Edits to a minibinder against a bacterial LamG-like domain

The target was a bacterial LamG-like jellyroll fold domain-containing protein.

Target sequence: MTGGATWATGNSGNAVDLDGTNGYVALPSSVVSSAATATVTAWVNLDTVSTWSRIFDFGTGGNTYMFLTPKGSTSKIRFAIKLNGSSEQIINGTAALPTGGWHHVAVTLNGSTGTLYVDGQIVGSNSGMTIKPSDLGVTTQNWIGRSQFPDPYLDGRVDDFRIYDRSLSTAEVLGVMNGL

Starting binder sequence: MPFLRPLLSLRPVRSPGGLLLLGKLFDQDIYVFADPNGNQREVRRRDLTPEERRAAAEFDRDEFRRRRRRR

A model of the two together, with the target as the first chain:
């Protein structure tokens, strides 16, 4: 936990509270380097929602990364993945993540199909994906609440952040959301 | 009833002494802690201090209960 990261009451138990100024959590290298399929899930309670802030961003700079932002340039929650020398691949949801309450988010990646969930419901998908998390190699900057770019820091709480090396089904995503 | 084992789970557990367990890297059996200065430490199970071991045990017990839930 770095900068303005502190502890607060979570959705279940404790959470990390990120202050929107310079708070973030650093994860170890190799979080997804072996994952051809993957799922990332979390409970998130935003105090404010800043465009391009990051729920997570695993990368090695601006040309190799995967991230989830509660609000992209179209004012919608967005997952993106990119390799150096390739175009960014995205999944847009239907709206920005709301403030002032706990919401569950999940991204699943399975071959050509990426799926984005909010509160256990599919809000977006992309059936044309070609970049897998393992294609990113060993990423060196694996953050909750911070971007590979000079974007705003996340302002809110994060709880029950999980990474799987499998693409969870919708039923499994609901199970995780409900405490499995 | 298959358990969905993650590679990583961050689910903070606070100890009475102010030590905070952030989560666990399951394949490596490594726990991630934050010290009072906000620095993160990765500690293998066999290298845990007594206080760290208590927090890790609480984390593991809660994880075990979740795997066996059936509601």
């Amino acid at each position: 936990m770095t900068g303005g990261a502190t502890w607060a009451t979570g959705n279940s138990g404790n959470a990390v509270d990120l202050d929107g100024t310079n708070g973030y959590v650093a994860l170890p290298s190799s979080v997804v380097s072996s994952a051809a399929t993957a799922t990332v899930t979390a409970w998130v309670n935003l105090d404010t929602v800043s465009t391009w802030s990051r729920i997570f961003d695993f990368g090695t700079g601006g040309n190799t990364y995967m991230f989830l932002t509660p609000k992209g340039s179209t004012s919608k929650i967005r997952f993106a993945i990119k390799l150096n020398g390739s175009s960014e691949q995205i999944i847009n949801g239907t709206a920005a993540l709301p403030t002032g309450g706990w919401h569950h988010v999940a991204v699943t990646l399975n071959g050509s199909t990426g799926t984005l969930y909010v509160d256990g419901q599919i809000v977006g998908s992309n059936s044309g994906m070609t970049i897998k998390p393992s294609d990113l190699g060993v990423t060196t900057q694996n953050w909750i609440g911070r971007s590979q770019f000079p974007d705003p820091y996340l302002d809110g709480r994060v709880d029950d952040f999980r990474i799987y090396d499998r693409s969870l089904s919708t039923a499994e995503v609901l199970g995780v959301m409900n405490g499995l | 009833m298959p358990f969905l084992r993650p590679l990583l789970s961050l689910r903070p557990v606070r100890s009475p002494g102010g030590l905070l367990l952030l989560g666990k890297l399951f394949d490596q059996d490594i726990y991630v802690f934050a010290d009072p200065n906000g620095n993160q430490r990765e500690v293998r199970r066999r290298d845990l201090t007594p206080e760290e071991r208590r927090a890790a045990a609480e984390f593991d017990r809660d994880e075990f209960r979740r795997r066996r839930r059936r509601r």

No measured affinities underlie this account; all structures and outcomes are computed predictions.

The first mutant combined P6D, L10E and L22I. The binder's Pro6 had rested on target Tyr164, Leu22 on target Met1 and Trp7, and Leu10 on target Leu27 and Phe161, with backbone hydrogen bonds to Asp160 and Phe161. The binder bearing these edits was predicted to underperform the starting design. It could not be placed reliably on the target. Charges at two nonpolar contacts were a plausible cause, though no edit was tested alone.

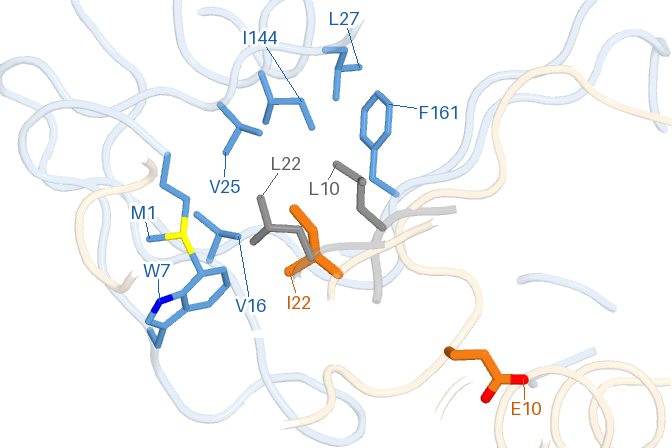
L10E and L22I, laid onto the earlier pose near target Trp7, Leu27 and Phe161, with old side chains gray, new ones orange and target residues blue. Only one of the repeated predictions is pictured each time, with dashes for its possible hydrogen bonds; only those that persist from model to model count as bonds in the text.

The second mutant made R14W and L25N in the starting design. Binder Arg14 had grazed target Trp7 and Asn14, and Leu25 had lain against target Pro28. The predicted consequence was weakened binding. The binding mode was uncertain, so contacts offered no explanation.

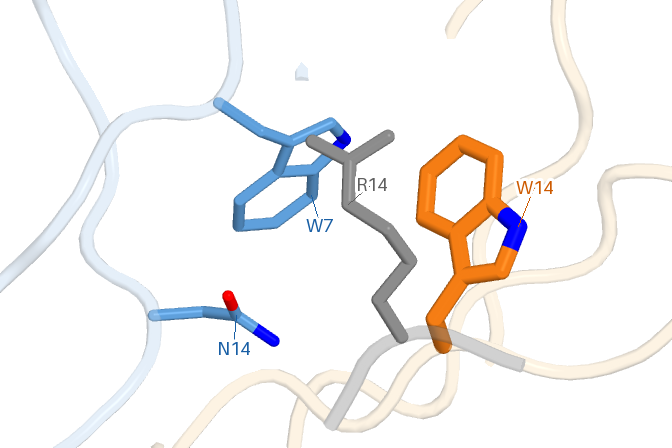
R14W beside target Trp7 and Asn14.

The third mutant introduced R5E and N39E, at binder residues that had only brushed target Tyr164 and Met1, respectively. The modelled outcome was a greatly stabilized complex, and both edits were carried forward. Neither glutamate made a substantial contact, but the binder shifted: its Phe3 reached target Leu180, and its Leu4 gained Val176 and a backbone hydrogen bond to Tyr164, while some other contacts lapsed. The benefit may have been indirect, perhaps through the binder's reduced positive charge.

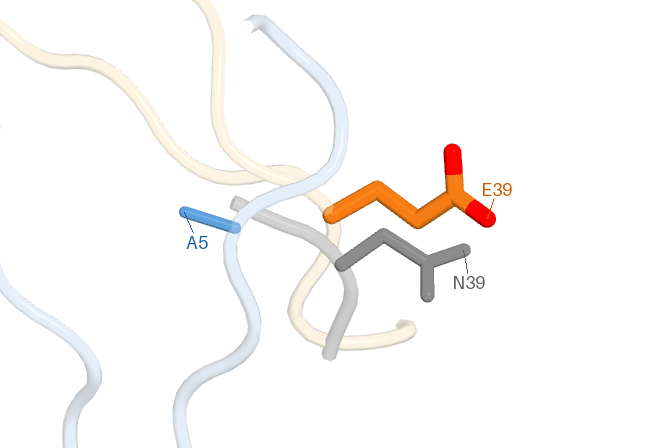
N39E near target Ala5.

The fourth mutant added M1L, L4P and A34R. Binder Met1 had touched target Glu172 and Leu180, Ala34 had touched target Trp7, and Leu4 had contacted target Tyr164, Glu172 and Val176. This binder was predicted to fall far short of the best design so far. In a shifted pose, Leu1 lost hold, Pro4 met target Tyr164, Arg166, Leu168 and Glu172 without the earlier hydrogen bond, and Arg34 bonded to the backbone of target Met1. The loss could not be assigned to one edit.

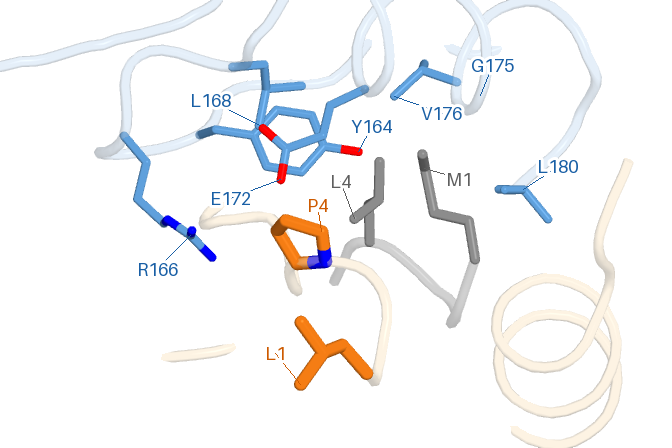
L4P and M1L near target Tyr164, Glu172 and Leu180.

The fifth mutant paired P12A with R14P. Binder Pro12 had sat against target Ala15 and Val16, while Arg14 had skimmed target Gly10. The computed consequence was much weaker binding. No dependable pose emerged; removing the rigid Pro12 ring may have loosened the loop that follows the binder's first strand.

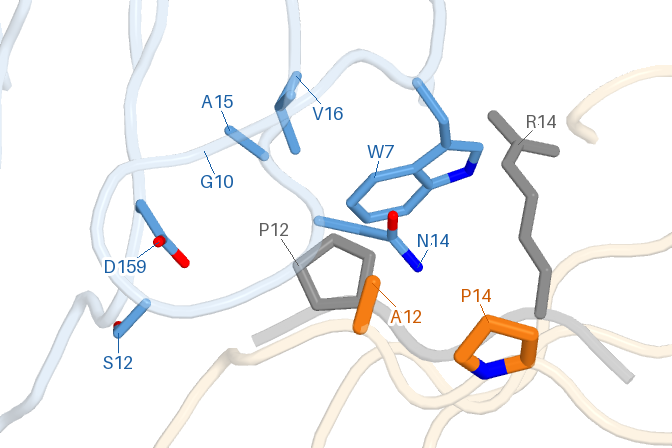
P12A and R14P near target Asn14, Ala15 and Val16.

The sixth mutant carried S9V and A34R. Binder Ser9 had made glancing contact with target Asp160, Phe161 and Arg162, and Ala34 had touched target Trp7. The predicted stability of the complex was about unchanged, and the edits were not kept. Val9 leaned on target Arg162 and Arg34 on target Met1. As the pose moved, binder Arg11 gained a salt bridge to target Asp160, but the binder's N-terminus let go of target Leu180, so gains and losses may have cancelled.

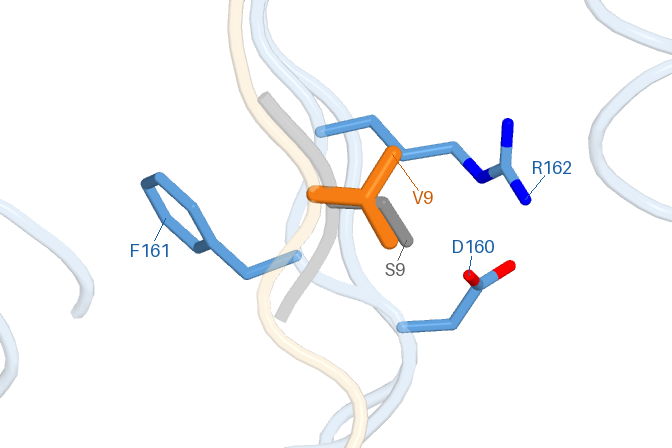
S9V beside target Asp160, Phe161 and Arg162.

The seventh mutant combined R14P and E42N. Binder Arg14 had lightly touched target Gly10, and Glu42 had no consistent partner. The binder bearing this pair performed far below the best design so far in the predictions. Its placement was unresolved, and the sparse original contacts did not explain the drop.

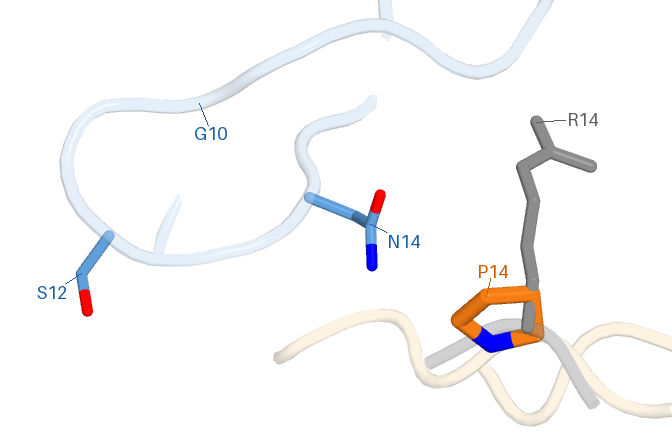
R14P near target Gly10, Ser12 and Asn14.

The eighth mutant introduced L10F, L20Q and D35E. Binder Leu10 had formed backbone hydrogen bonds with target Asp160 and Phe161; Leu20 had rested on target Trp7, which Asp35 only grazed. Predicted binding weakened sharply. Phe10 reached target Val16, Val25 and Ile144 but lost the Asp160 bond, Gln20 stayed on Trp7, and Glu35 made no lasting contact. The larger ring may have displaced the strand, and glutamine was probably a poorer partner for tryptophan.

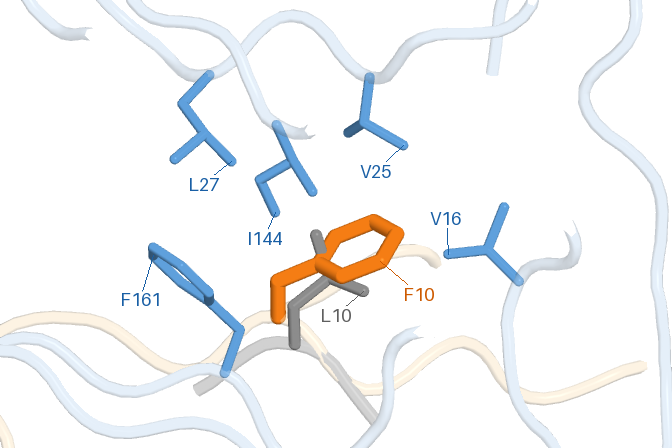
L10F among target Val16, Val25, Ile144 and Phe161.

The ninth mutant made L4P, E42N and T49S. Of these binder residues, only Leu4 had engaged the target, at Tyr164, Glu172 and Val176. The modelled outcome was a destabilized complex. Pro4 made the same contacts as in the fourth mutant, Asn42 reached target Pro28, and Ser49 stayed clear. The binder shifted and again lacked the backbone bond to target Tyr164, although that alone did not establish a cause.

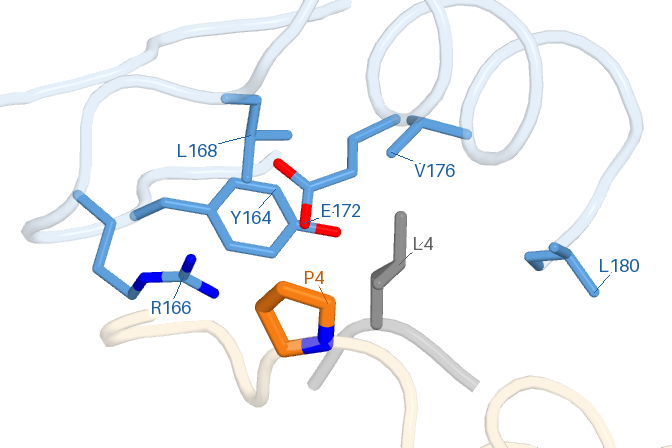
L4P near target Tyr164, Arg166, Leu168 and Glu172.

The tenth mutant paired F3Y with P12A. Binder Phe3 had touched target Leu180, and Pro12 had covered target Ala15 and Val16. This binder was predicted to trail the best design so far by a wide margin. Tyr3 found no stable partner, and Ala12 lay against target Trp7 instead. Both original nonpolar contacts were gone, and either loss could have mattered.

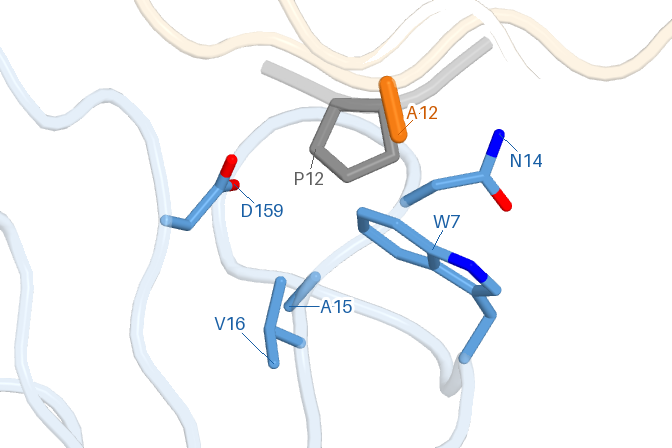
P12A near target Trp7, Ala15 and Val16.

The eleventh mutant combined L4P, R14P and L25A. Binder Leu4 had contacted target Tyr164, Glu172 and Val176, Arg14 had skimmed target Gly10, and Leu25 had lain on target Pro28. The predicted consequence was strengthened binding, and all three edits were retained. In the new pose, Pro4 touched target Arg166, Pro14 settled against target Trp7 and Asn14, and Ala25 only brushed Pro28. Binder Phe3 gained target Tyr164, Glu172 and Val176. Both prolines had appeared in losing mutants, so their value apparently depended on the accompanying edits, perhaps the smaller residue at position 25.

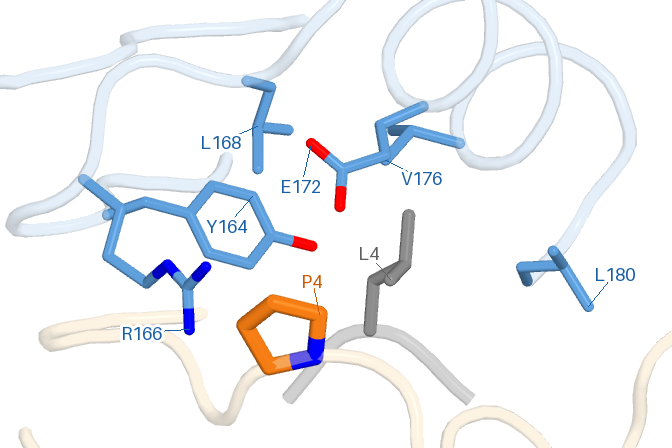
L4P near target Tyr164, Arg166 and Val176.

The twelfth mutant added P2A and G17S, at binder loop positions without steady contact with the target. The computed outcome was a more stable complex, and this became the best design so far. Neither new residue engaged the target, so contacts did not account for the gain.

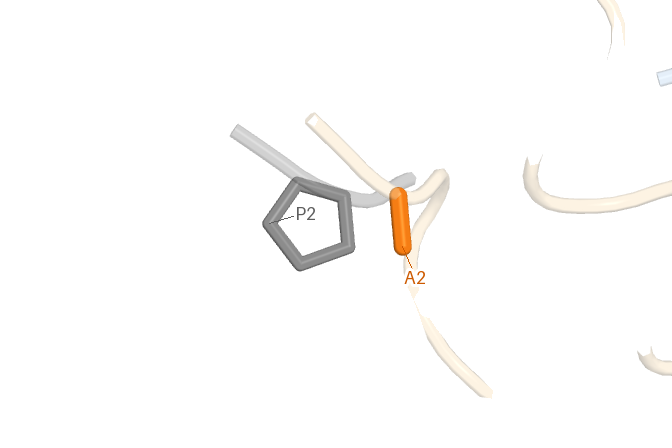
P2A, with no target residue close enough to be drawn.

The thirteenth mutant carried S9V and A55L. Binder Ser9 had grazed target Phe161 and Arg162, while Ala55, in the helix, had no regular partner. The binder bearing them was predicted to outperform the best design so far and replaced it. Val9 lay against target Arg162, and Leu55 stayed off the interface. Binder Leu10 gained target Val25 and a backbone bond to Asp160, and binder Pro4 reached target Leu168. Valine suits a strand, but S9V had brought no gain alongside A34R, so Leu55 may have contributed from within the binder.

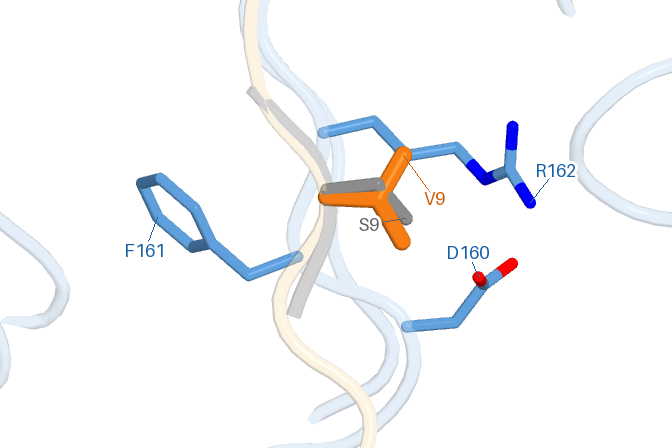
S9V next to target Asp160, Phe161 and Arg162.

The fourteenth mutant made M1L and P12A. Binder Met1 had by then no persistent contact, whereas Pro12 touched target Asn14, Ala15 and Val16 and made a backbone hydrogen bond to Asn14. The expected consequence was weaker binding. Leu1 remained free, and Ala12 lost both Val16 and the hydrogen bond. All three mutants containing P12A had fared poorly, suggesting that the proline shaped this loop to fit the target.

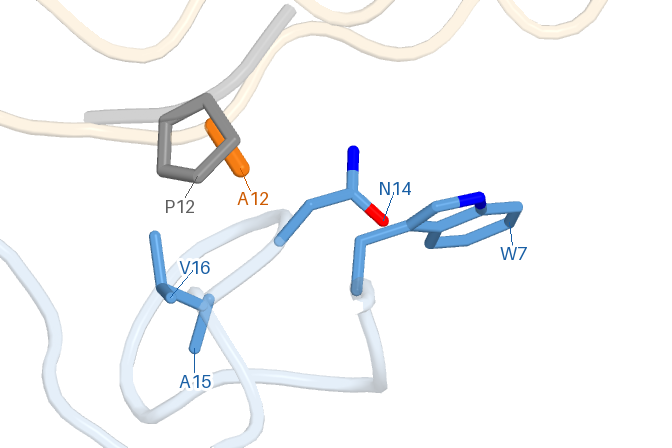
P12A beside target Asn14, Ala15 and Val16.

The fifteenth mutant introduced V9A and E42Q. Binder Val9 had rested on target Arg162, and Glu42 on target Pro28. The modelled complex was about as stable as before, and the edits were not adopted. Ala9 and Gln42 kept the same partners, suggesting that neither the valine's bulk nor the glutamate's charge was essential.

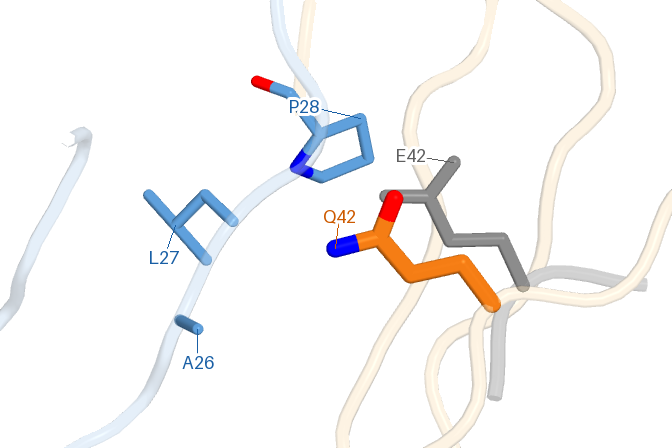
E42Q near target Ala26, Leu27 and Pro28.

The sixteenth mutant paired Q40L with R67L. Binder Gln40 had touched target Met1, Thr2, Val25 and Ala26 and hydrogen-bonded to the Ala26 backbone; Arg67 had only brushed target Leu180. This binder was predicted to do far worse than the best design so far. Leu40 kept only faint contact with target Met1 and Ala26, while Leu67 remained marginal. A leucine side chain cannot form hydrogen bonds, making the loss of the glutamine the likelier cause.

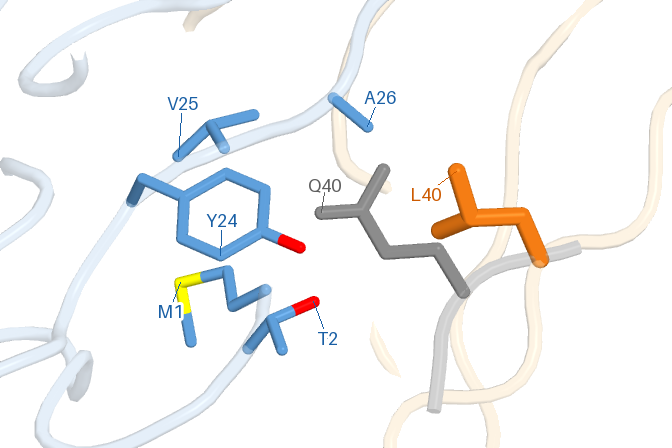
Q40L near target Met1, Thr2, Val25 and Ala26.

The seventeenth mutant combined P12H and Q40N. Binder Pro12 had lain along target Asn14, Ala15 and Val16, and Gln40 against target Met1, Thr2, Val25 and Ala26. The predicted consequence was greatly weakened binding. His12 hydrogen-bonded to target Asn14 and touched Trp7 but left Ala15 and Val16. Asn40 bonded to the target backbone at Met1 and Ala26 but lost the glutamine's close fit, and binder Leu8 and Leu10 shed nonpolar contacts. Hydrogen bonds apparently did not make up for the poorer packing.

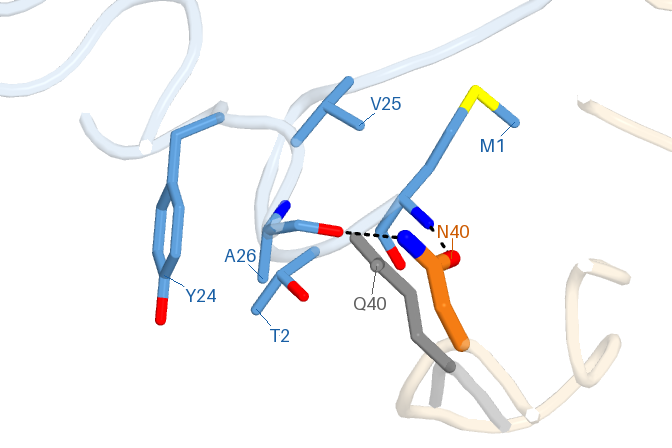
Q40N near target Met1, Thr2, Val25 and Ala26.

The best design overall was the thirteenth mutant, carrying P2A, L4P, R5E, S9V, R14P, G17S, L25A, N39E and A55L. It was predicted to bind far better than the starting design, with a confidently modelled interface.

Final binder sequence: MAFPEPLLVLRPVPSPSGLLLLGKAFDQDIYVFADPNGEQREVRRRDLTPEERRLAAEFDRDEFRRRRRRR

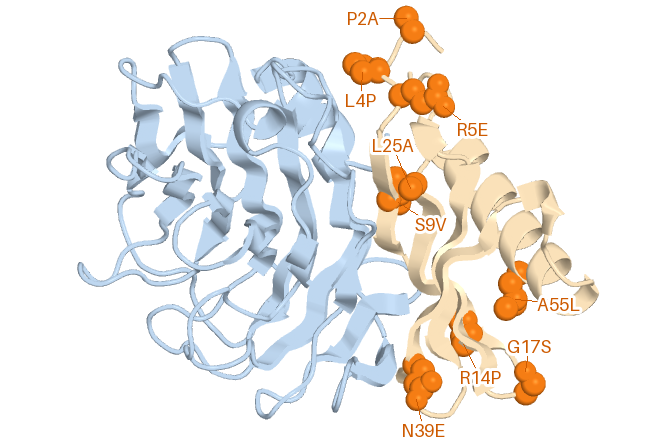
The whole final complex, with the target pale blue, the binder pale orange and the side chains that differ from the start as orange spheres.

The predictions favored a binder strand paired with the target's Asp160 to Ile163 through the backbones of binder positions 7, 8 and 10, with leucines at 8 and 10 covering target Val25, Leu27, Ile144, Phe161 and Ile163. They favored proline at binder position 12 against target Asn14 to Val16, and glutamine at 40, long enough to fit closely while bonding to the backbone of target Ala26. Nonpolar binder residues completed the interface: Phe3 and Pro4 around target Tyr164 and the Glu172 to Val176 helix, and Pro14 and Leu20 on target Trp7. Binder Arg11 and Arg66 formed salt bridges with target Asp160, as did binder Glu63 with target Arg162.

Binder positions 9 and 42 tolerated modest changes, whereas the prolines at 4 and 14 accompanied a gain only together and with Ala25. Although no edit was tested singly, the predictions argued against replacing binder Pro12 or Gln40, placing a charge or an aromatic ring at position 10, or making the nonpolar contacts at 3 and 20 more polar.